User: A glutamate at the end of an acidic loop stands out at this site on the target, an ASCH domain-containing protein from unclassified Halobacteriales. The binder is a nanobody, numbered sequentially.

Target sequence: MAGDPFVAARVDSMPKPVPFQPWIELLEQPSRTREGRIKVGMTNRADRSYALYGVFPHPMAGSRSESRIAVGEYDGSTQDGCPRELRRVGESVSGHQWVKPHFGISTTHAIFVTHEKDVCFPEGKHRFTGHREVYGDPADDEPLLAFEWAFSLIVQ

Starting binder: EVQLVESGGGLVQPGGSLRLSCAASGVTFRFSTMGWFRQAPGKGREFVATHTSLPIRTRTNYADSVKGRFTISRDNAGNSVYLQMNSLRAEDTAVYYCLFRQYLVTLDATKKDYWGQGTQVTVSS

In silico complex, binder last:
């Protein structure tokens, strides 16, 4: 009971013209000895297909939290009794993904910590940001629109 | 508010060169296009060149009629765009308009185009 964090996830609202709805599904809570698991996705709410452009597989265009908590690929390391990554792992590529009406794309990631702290999962709100471009045709030189989005992990 | 100020137009002989400038203020340069359109007397406004700035890439595009002669560039801060026009021809005579186009959607705003007042380019012997 004591000593393990409790994490909740919250996604920022999207402006109405944006046809994609970001979402979070927290799959496994982190603990002092184990990384958490989170699914991050976007659903096309429109009645037509769009190409969603960005950097993959990271949930947010290569971003890590400004805090010590990270979401991404994790090598399974434990340091100082925490699920702490020693070296950055994983690859990212940029590209378009076609998303049919009312379908979504998602990727599953670890929740872990980076670098030196005595507390594995500090209490508070940890914000993660990213951006995406929306295209009607991937061959077009300009997007139809772009948007930024964010989610927070709230540690209690 | 967005403001665009064009400069650099003038009279030049065929084969000559001019450099147009457009300074932008009151803008956010992420997810934007800046560029140039032109309008000759009695004609519609036509595309000349654009520079599109996105977080992980940039792109330039040119009208076929100016490829190889005109070069678009953008300063380090993204506040100004330039059009280097070389090997000018009589058919390049027009008023040149600066464009700023924003793609980023926020809770307050959607995509919007902004235009400058225009600068005259005249190519005449």
């Amino acid at each position: 009971m004591a000593g393990d964090p409790f994490v909740a996830a919250r996604v920022d609202s999207m402006p109405k013209p944006v046809p994609f709805q970001p979402w979070i599904e927290l799959l496994e809570q982190p603990s002092r000895t184990r990384e958490g698991r989170i699914k991050v996705g976007m659903t096309n709410r429109a009645d037509r297909s769009y190409a969603l452009y960005g950097v993959f597989p990271h949930p947010m265009a290569g971003s890590r939290s400004e805090s010590r908590i990270a979401v991404g690929e994790y090598d399974g390391s434990t340091q100082d009794g925490c699920p702490r990554e020693l070296r950055r792992v994983g690859e990212s590529v940029s590209g378009h993904q076609w998303v049919k009406p009312h379908f979504g794309i998602s990727t599953t990631h670890a929740i872990f910590v980076t670098h030196e702290k005595d507390v594995c999962f500090p209490e508070g709100k940890h914000r993660f940001t990213g951006h995406r471009e929306v295209y009607g045709d991937p061959a077009d030189d300009e997007p139809l629109l772009a948007f930024e989005w964010a989610f927070s992990l709230i540690v209690q | 508010e967005v403001q665009l100020v064009e400069s650099g137009g003038g009279l030049v002989q065929p084969g000559g060169s001019l450099r147009l400038s457009c300074a932008a203020s009151g803008v956010t340069f992420r997810f934007s296009t800046m560029g140039w359109f032109r309008q000759a007397p009695g004609k519609g406004r036509e595309f000349v060149a654009t520079h599109t700035s996105l977080p992980i890439r940039t792109r330039t595009n040119y009208a076929d009629s100016v490829k190889g002669r005109f070069t678009i560039s953008r300063d380090n801060a993204g506040n100004s765009v330039y059009l280097q026009m070389n090997s000018l021809r009589a058919e390049d005579t027009a008023v040149y308009y600066c464009l700023f186009r924003q793609y980023l959607v926020t809770l307050d705003a959607t995509k919007k185009d902004y235009w400058g007042q225009g600068t005259q380019v005249t190519v005449s012997s």

How does the binder meet that glutamate?

Model: The target's Glu142 forms a salt bridge with binder Arg101 and a hydrogen bond with binder Tyr103. Nearby, the binder's CDR3 loop pairs backbone to backbone with the target strand at Ala146. All structures here are modelled, so every effect on binding is a prediction, not a measurement.

User: Each step edits the parent, the best binder so far. Take Thr33Arg in CDR1 with Tyr103Thr, Thr106Ile and Leu107Tyr in CDR3. Thr33 grazes target Glu142, Tyr103 also lies against Pro143 and Leu145, and the other two touch Pro15. True or false: these edits would favor binding.

Model: False; predicted binding is far worse, with no reliable pose. Shrinking Tyr103 may remove useful packing, but any of the edits could be responsible.

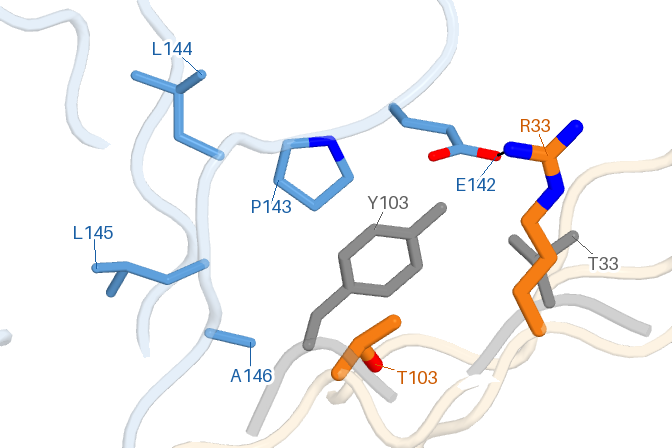
Tyr103Thr and Thr33Arg near target Glu142 to Ala146, with old side chains gray, new ones orange and target residues blue. These views use one predicted model apiece and draw its polar contacts as dashes; some don't hold up in repeat predictions, and the text doesn't count them.

User: Thr52, in CDR2, only brushes target Glu142. Is complex formation favored or disfavored by Thr52Ala?

Model: Strongly disfavored in the prediction, which finds no convincing pose. So faint a contact hardly explains that; the threonine may help hold CDR2 in shape.

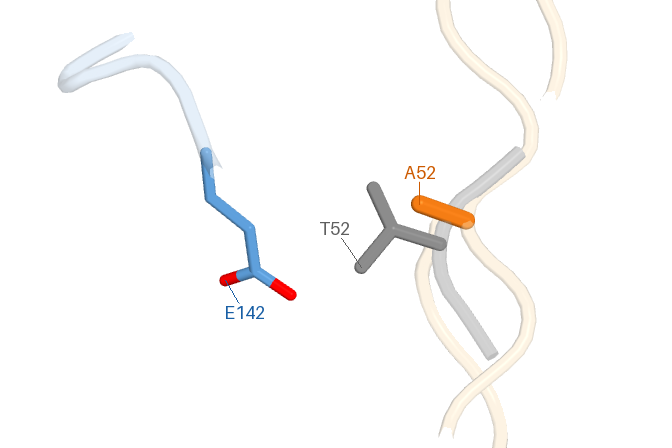
Thr52Ala beside target Glu142.

User: Phe31, in CDR1, rests on target His131 and Ala146, while Ser53, Lys112 and Asp113 have no lasting target contact. Is Phe31Tyr with Ser53Arg, Lys112Tyr and Asp113Glu bad news for binding?

Model: Yes, very bad news in the model: no dependable complex emerges. The added bulk could crowd the interface or reshape the loops, but no edit is isolated.

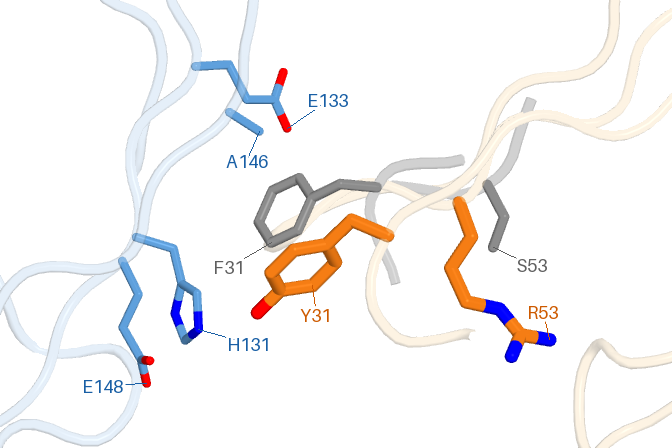
Phe31Tyr and Ser53Arg with target His131, Glu133, Ala146 and Glu148.

User: Leu107 leans on target Pro15. Is Leu107Ile an improvement or a regression?

Model: Neither; it is predicted to perform on par, so the parent stays. Isoleucine only skims Pro15, suggesting that this contact contributes little.

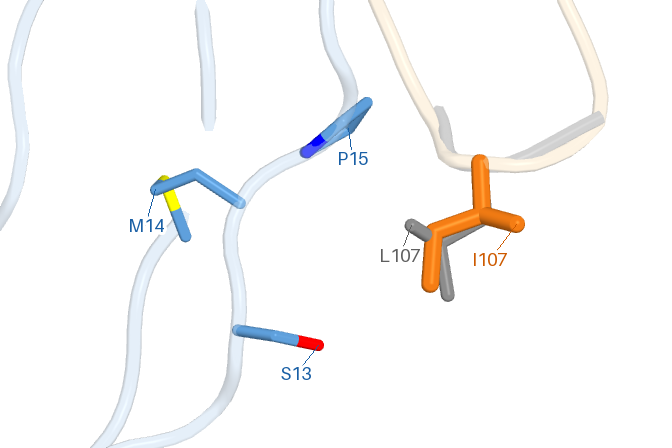
Leu107Ile near target Ser13, Met14 and Pro15.

User: Pro55, in CDR2, sits against target His131, and Leu104, in CDR3, against Phe147 and Glu148. Does the variant with Pro55Gly and Leu104Phe bind more tightly?

Model: No, far less tightly by prediction, and its pose is uncertain. Glycine may loosen the loop, or phenylalanine may be too bulky beside the strand.

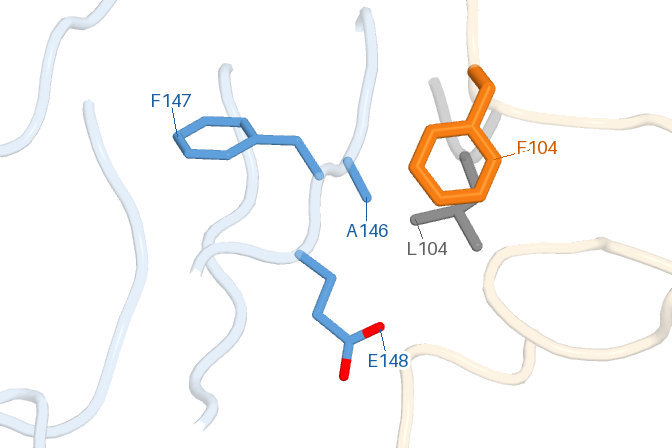
Leu104Phe with target Ala146, Phe147 and Glu148.

User: Tyr103 hydrogen-bonds to target Glu142, covers Glu142, Pro143 and Leu145, and pairs with the Ala146 backbone. True or false: Tyr103Leu alone would favor binding.

Model: True; predicted binding improves, and this becomes the parent. Leucine gives up the side-chain hydrogen bond and Leu145 but keeps the backbone pairing and the packing on Glu142 and Pro143. Binder Leu104 gains contact with Ala146, while Ile56 loses Val55. A smaller nonpolar side chain may let CDR3 settle better against the strand.

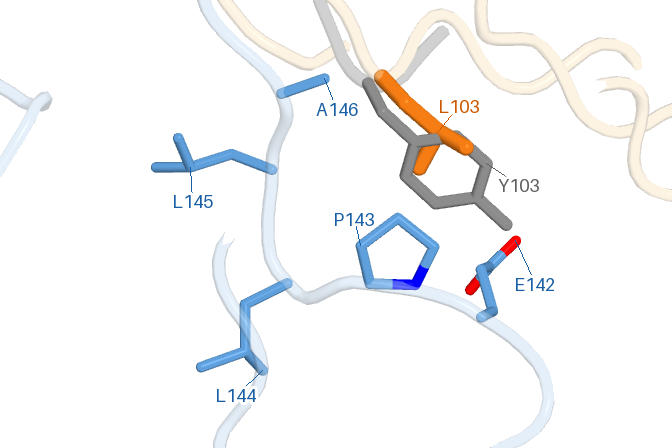
Tyr103Leu along target Glu142 to Ala146.

User: Leu54, in CDR2, lies against target Glu133 and Pro143, and Leu107 against Pro15. Is complex formation favored by Leu54Pro with Leu107Ser?

Model: Disfavored, the model says. Proline keeps both partners, and serine scarcely reaches Pro15. CDR2 gains contacts, including a backbone hydrogen bond from Ile56 to target Glu133, but binder Arg57 loses its salt bridge to that glutamate. Phe31 also leaves target Ala146, and Leu104 leaves Glu148. Proline may reshape the loop at the salt bridge's expense, though serine could share the blame.

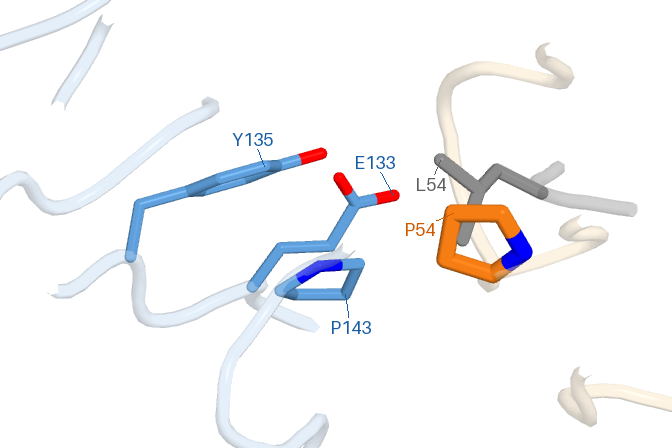
Leu54Pro with target Glu133, Tyr135 and Pro143.

User: Besides that salt bridge, the parent's Arg57 rests on target Tyr53 and hydrogen-bonds to Tyr135. Is Arg57Trp, together with Leu54Phe over Glu133 and Pro143, bad news?

Model: Yes, predicted binding falls sharply, with no credible pose. Tryptophan cannot supply the positive charge, and the new rings may crowd each other.

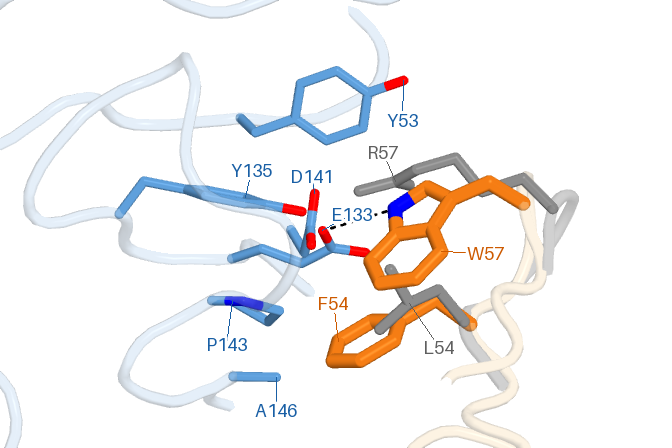
Arg57Trp and Leu54Phe near target Tyr53, Glu133, Tyr135 and Pro143.

User: Phe31 now touches target His131, Glu133 and Ala146, and Pro55 touches His131. Is Phe31Asn with Pro55Tyr an improvement or a regression?

Model: Neither; the prediction is about level, and the parent stays. Asparagine keeps only Ala146, tyrosine rests on His131, and binder Arg30 loses its salt bridge to target Glu148. Neither original ring seems essential, although a gain could be masking a loss.

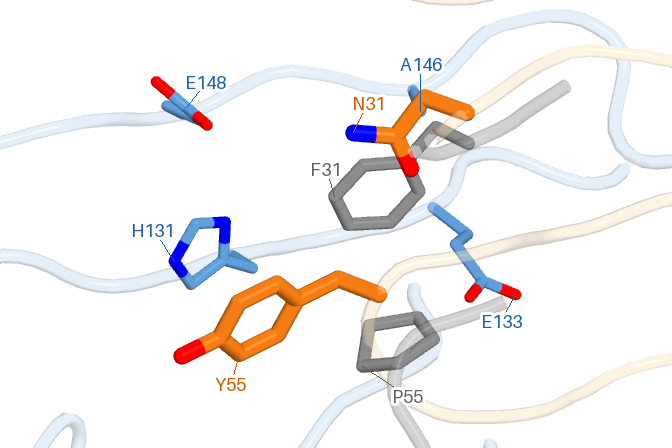
Phe31Asn and Pro55Tyr with target His131, Glu133, Ala146 and Glu148.

User: What about Phe31His, at that same spot, with Leu104Arg? Leu104 lies along target Ala146, Phe147 and Glu148. Does this variant bind more tightly?

Model: No, it is expected to bind far less tightly, and no pose is trustworthy. Arginine might seem suited to Glu148, but burying its charge could spoil the nonpolar packing. Histidine's share is unknown.

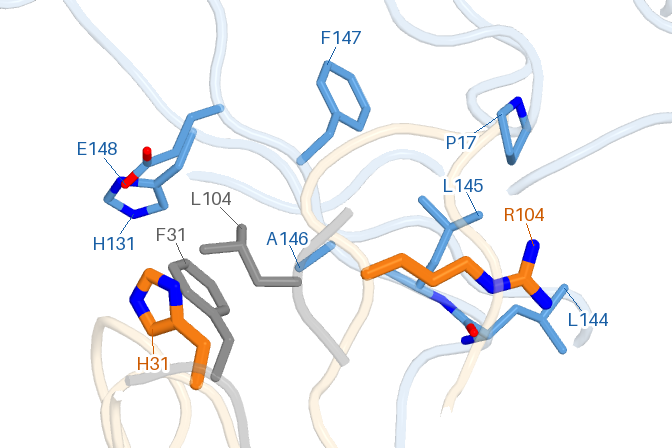
Leu104Arg and Phe31His laid onto the parent's pose, near target His131 and Ala146 to Glu148.

User: Next, Phe31Asp comes with Lys111Arg in CDR3. Phe31 has the same partners, and Lys111 hydrogen-bonds to the backbone of target Leu144. True or false: the pair would favor binding.

Model: True in the prediction, and both edits carry forward. Asp31 hydrogen-bonds to target His131 and packs against it and Ala146, though it sits near the like charge of Glu133. Arg111 keeps the backbone bond and adds a salt bridge to Glu142, while binder Leu104 loses Glu148. The new polar bonds plausibly outweigh the repulsion, but the credit cannot be divided.

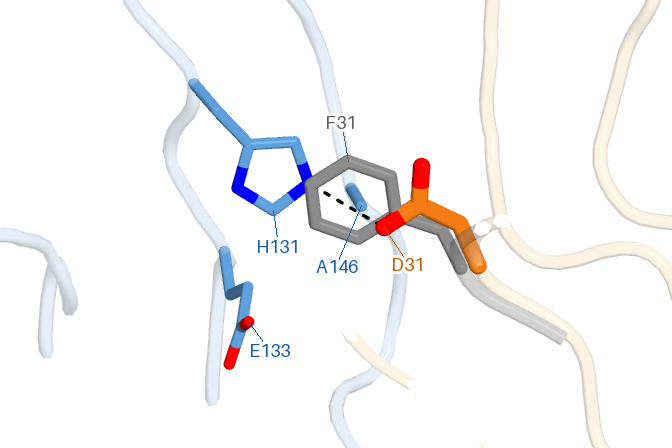
Phe31Asp with target His131, Glu133 and Ala146.

User: Asp31 holds target His131, and Arg57 engages Tyr53, Glu133 and Tyr135. Is complex formation favored by Asp31Leu with Arg57Lys?

Model: Heavily disfavored, as computed. Leucine touches only Ala146, and lysine keeps only the hydrogen bond to Tyr135. Binder Leu104 trades Ala146 for Glu148. Positive charge alone may not replace arginine's broad, flat tip, although losing the His131 bond could matter too.

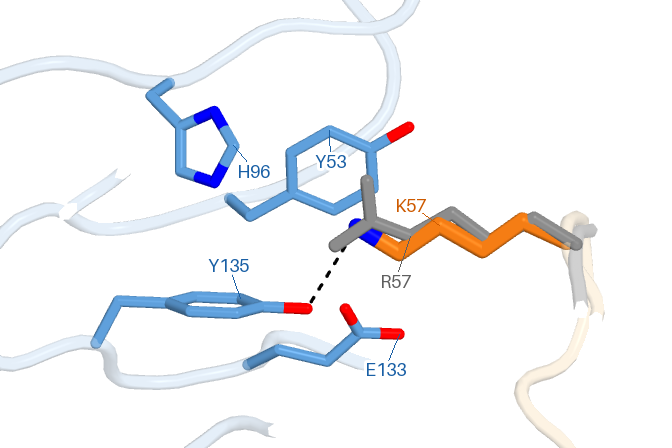
Arg57Lys among target Tyr53, His96, Glu133 and Tyr135.

User: In this parent, Thr33 hydrogen-bonds to target Glu142, and Asp31 to His131. Is Asp31Glu with Thr33Leu bad news?

Model: Yes, predicted binding is much poorer, without a settled pose. Leucine cannot make threonine's hydrogen bond, and the longer glutamate may overshoot His131.

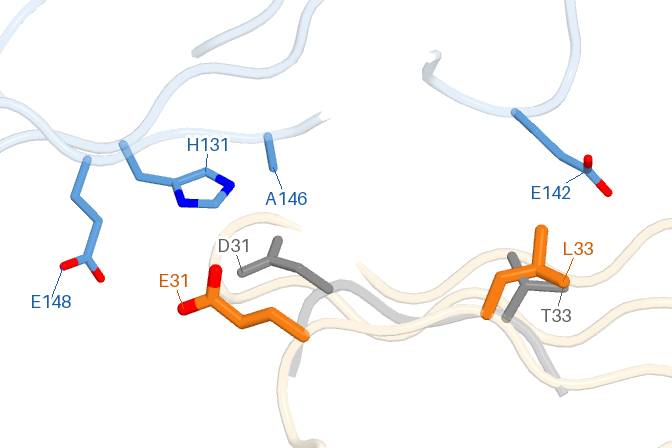
Asp31Glu and Thr33Leu near target His131, Glu142, Ala146 and Glu148.

User: Val105, in CDR3, nestles among target Pro15, Pro17, Val18 and Leu145, and pairs with the Ala146 backbone. Is Val105Ala an improvement or a regression?

Model: A large predicted regression. Alanine merely grazes Lys16, Pro17 and Leu145, and the backbone pairing disappears. Binder Asp31 also loses its packing on His131, and Leu104 its packing on Ala146. Valine probably anchors CDR3 by filling this hydrophobic patch.

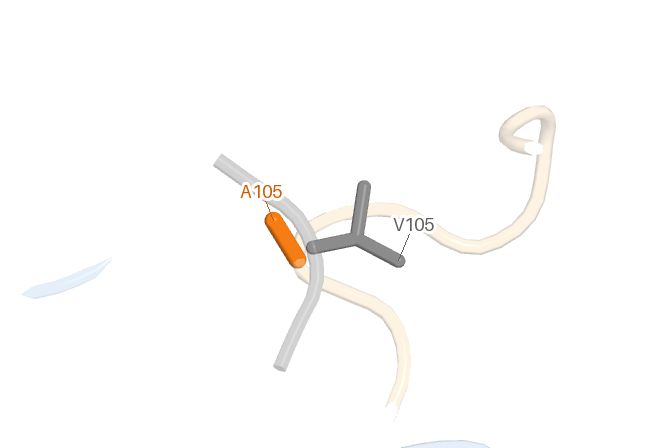
Val105Ala with the old binder laid onto the new pose and no target residue close enough to draw.

User: Thr33 bonds to target Glu142, and Arg57 to Glu133 and Tyr135. Does the variant with Thr33Pro and Arg57Val bind more tightly?

Model: No, far less tightly in the model, which cannot place it reliably. Neither new side chain can make those polar bonds, a likely reason.

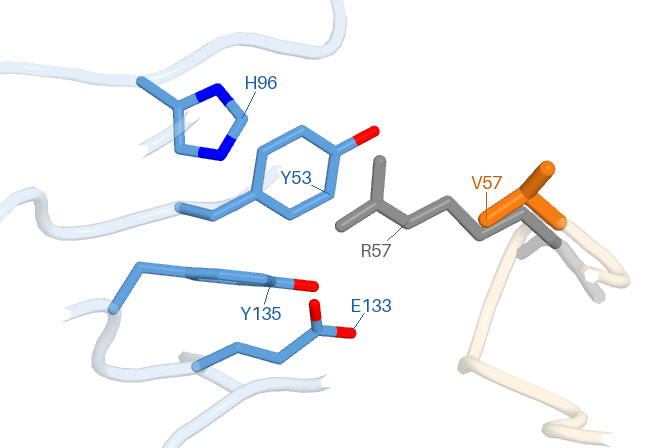
Arg57Val laid onto the parent's pose, among target Tyr53, His96, Glu133 and Tyr135.

User: Consider Pro55Ala, Ile56Phe, Gln102Asn and Leu107Ala. Pro55 touches target His131, Ile56 touches Tyr53 and Leu107 touches Pro15; Gln102 has no regular partner. True or false: these would favor binding.

Model: True; predicted binding improves, and all four join the parent. Ala55 keeps His131, Phe56 packs against Val55 instead of Tyr53, Asn102 still has no partner, and Ala107 hardly meets Pro15. Binder Arg111 adds packing on target Leu144. The phenyl ring may suit the nonpolar Val55, but its effect is not isolated.

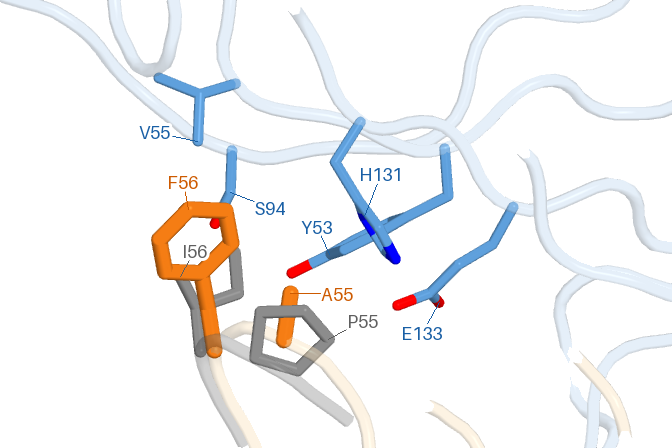
Ile56Phe and Pro55Ala near target Tyr53, Val55, His131 and Glu133.

User: Ala55 rests on target His131, Leu103 on Glu142 and Pro143, and Leu104 on Ala146 and Phe147, while Ala107 skims Pro15. Is complex formation favored by Ala55Gly, Leu103Ile, Leu104Gln and Ala107Gln?

Model: Strongly disfavored in the prediction, with no believable pose. Glycine removes the side chain facing His131, and glutamine makes position 104 polar. Either could hurt, as could the other edits.

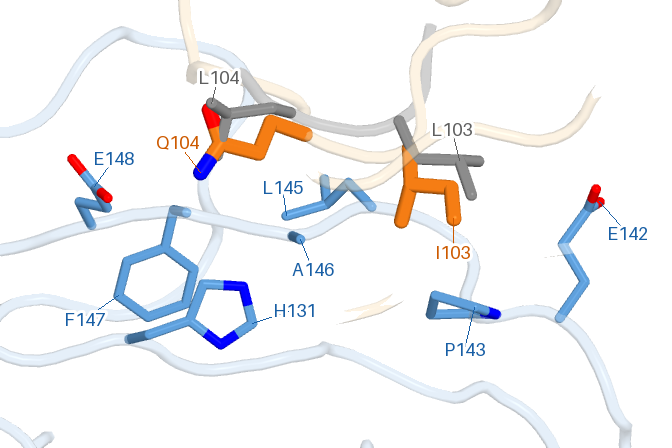
Leu103Ile and Leu104Gln laid onto the parent's pose, along target Glu142, Pro143 and Leu145 to Glu148.

User: Which design is best overall?

Model: The one carrying Phe31Asp, Pro55Ala, Ile56Phe, Gln102Asn, Tyr103Leu, Leu107Ala and Lys111Arg. It is predicted to bind far better than the start, with a confidently modelled interface.

Final binder: EVQLVESGGGLVQPGGSLRLSCAASGVTFRDSTMGWFRQAPGKGREFVATHTSLAFRTRTNYADSVKGRFTISRDNAGNSVYLQMNSLRAEDTAVYYCLFRNLLVTADATRKDYWGQGTQVTVSS

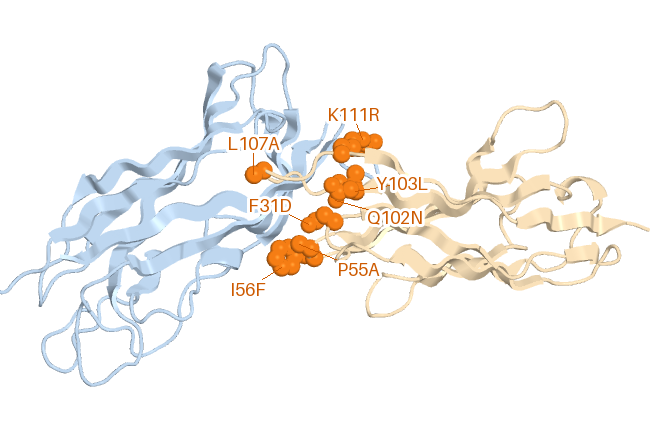
The whole final complex, with the target pale blue, the binder pale orange and side chains that differ from the start as orange spheres.

User: What does this target want from a binder?

Model: The predictions favor a nonpolar CDR3 stretch paired with the target backbone at Ala146: leucines at 103 and 104, and valine at 105 filling the patch by Pro15, Pro17, Val18 and Leu145.

Around it, they favor arginines facing the target's acids: binder Arg57 at Glu133, Arg101 and Arg111 at Glu142, Arg59 at Asp141 and Arg30 at Glu148. Arg30, Arg59 and Arg101 are never edited, so their value is inferred from contacts. Short polar side chains fit too, with binder Asp31 bonding to target His131 and Thr33 to Glu142. Binder Leu54 and Phe56 add nonpolar packing, while position 107 seems fairly forgiving.

The clearest things to avoid are shrinking Val105 or Thr52 to alanine, each very costly alone in the model. Replacing Thr33, Arg57 or Leu104, or putting glycine at 55, also accompanies large predicted losses every time, though always alongside other edits.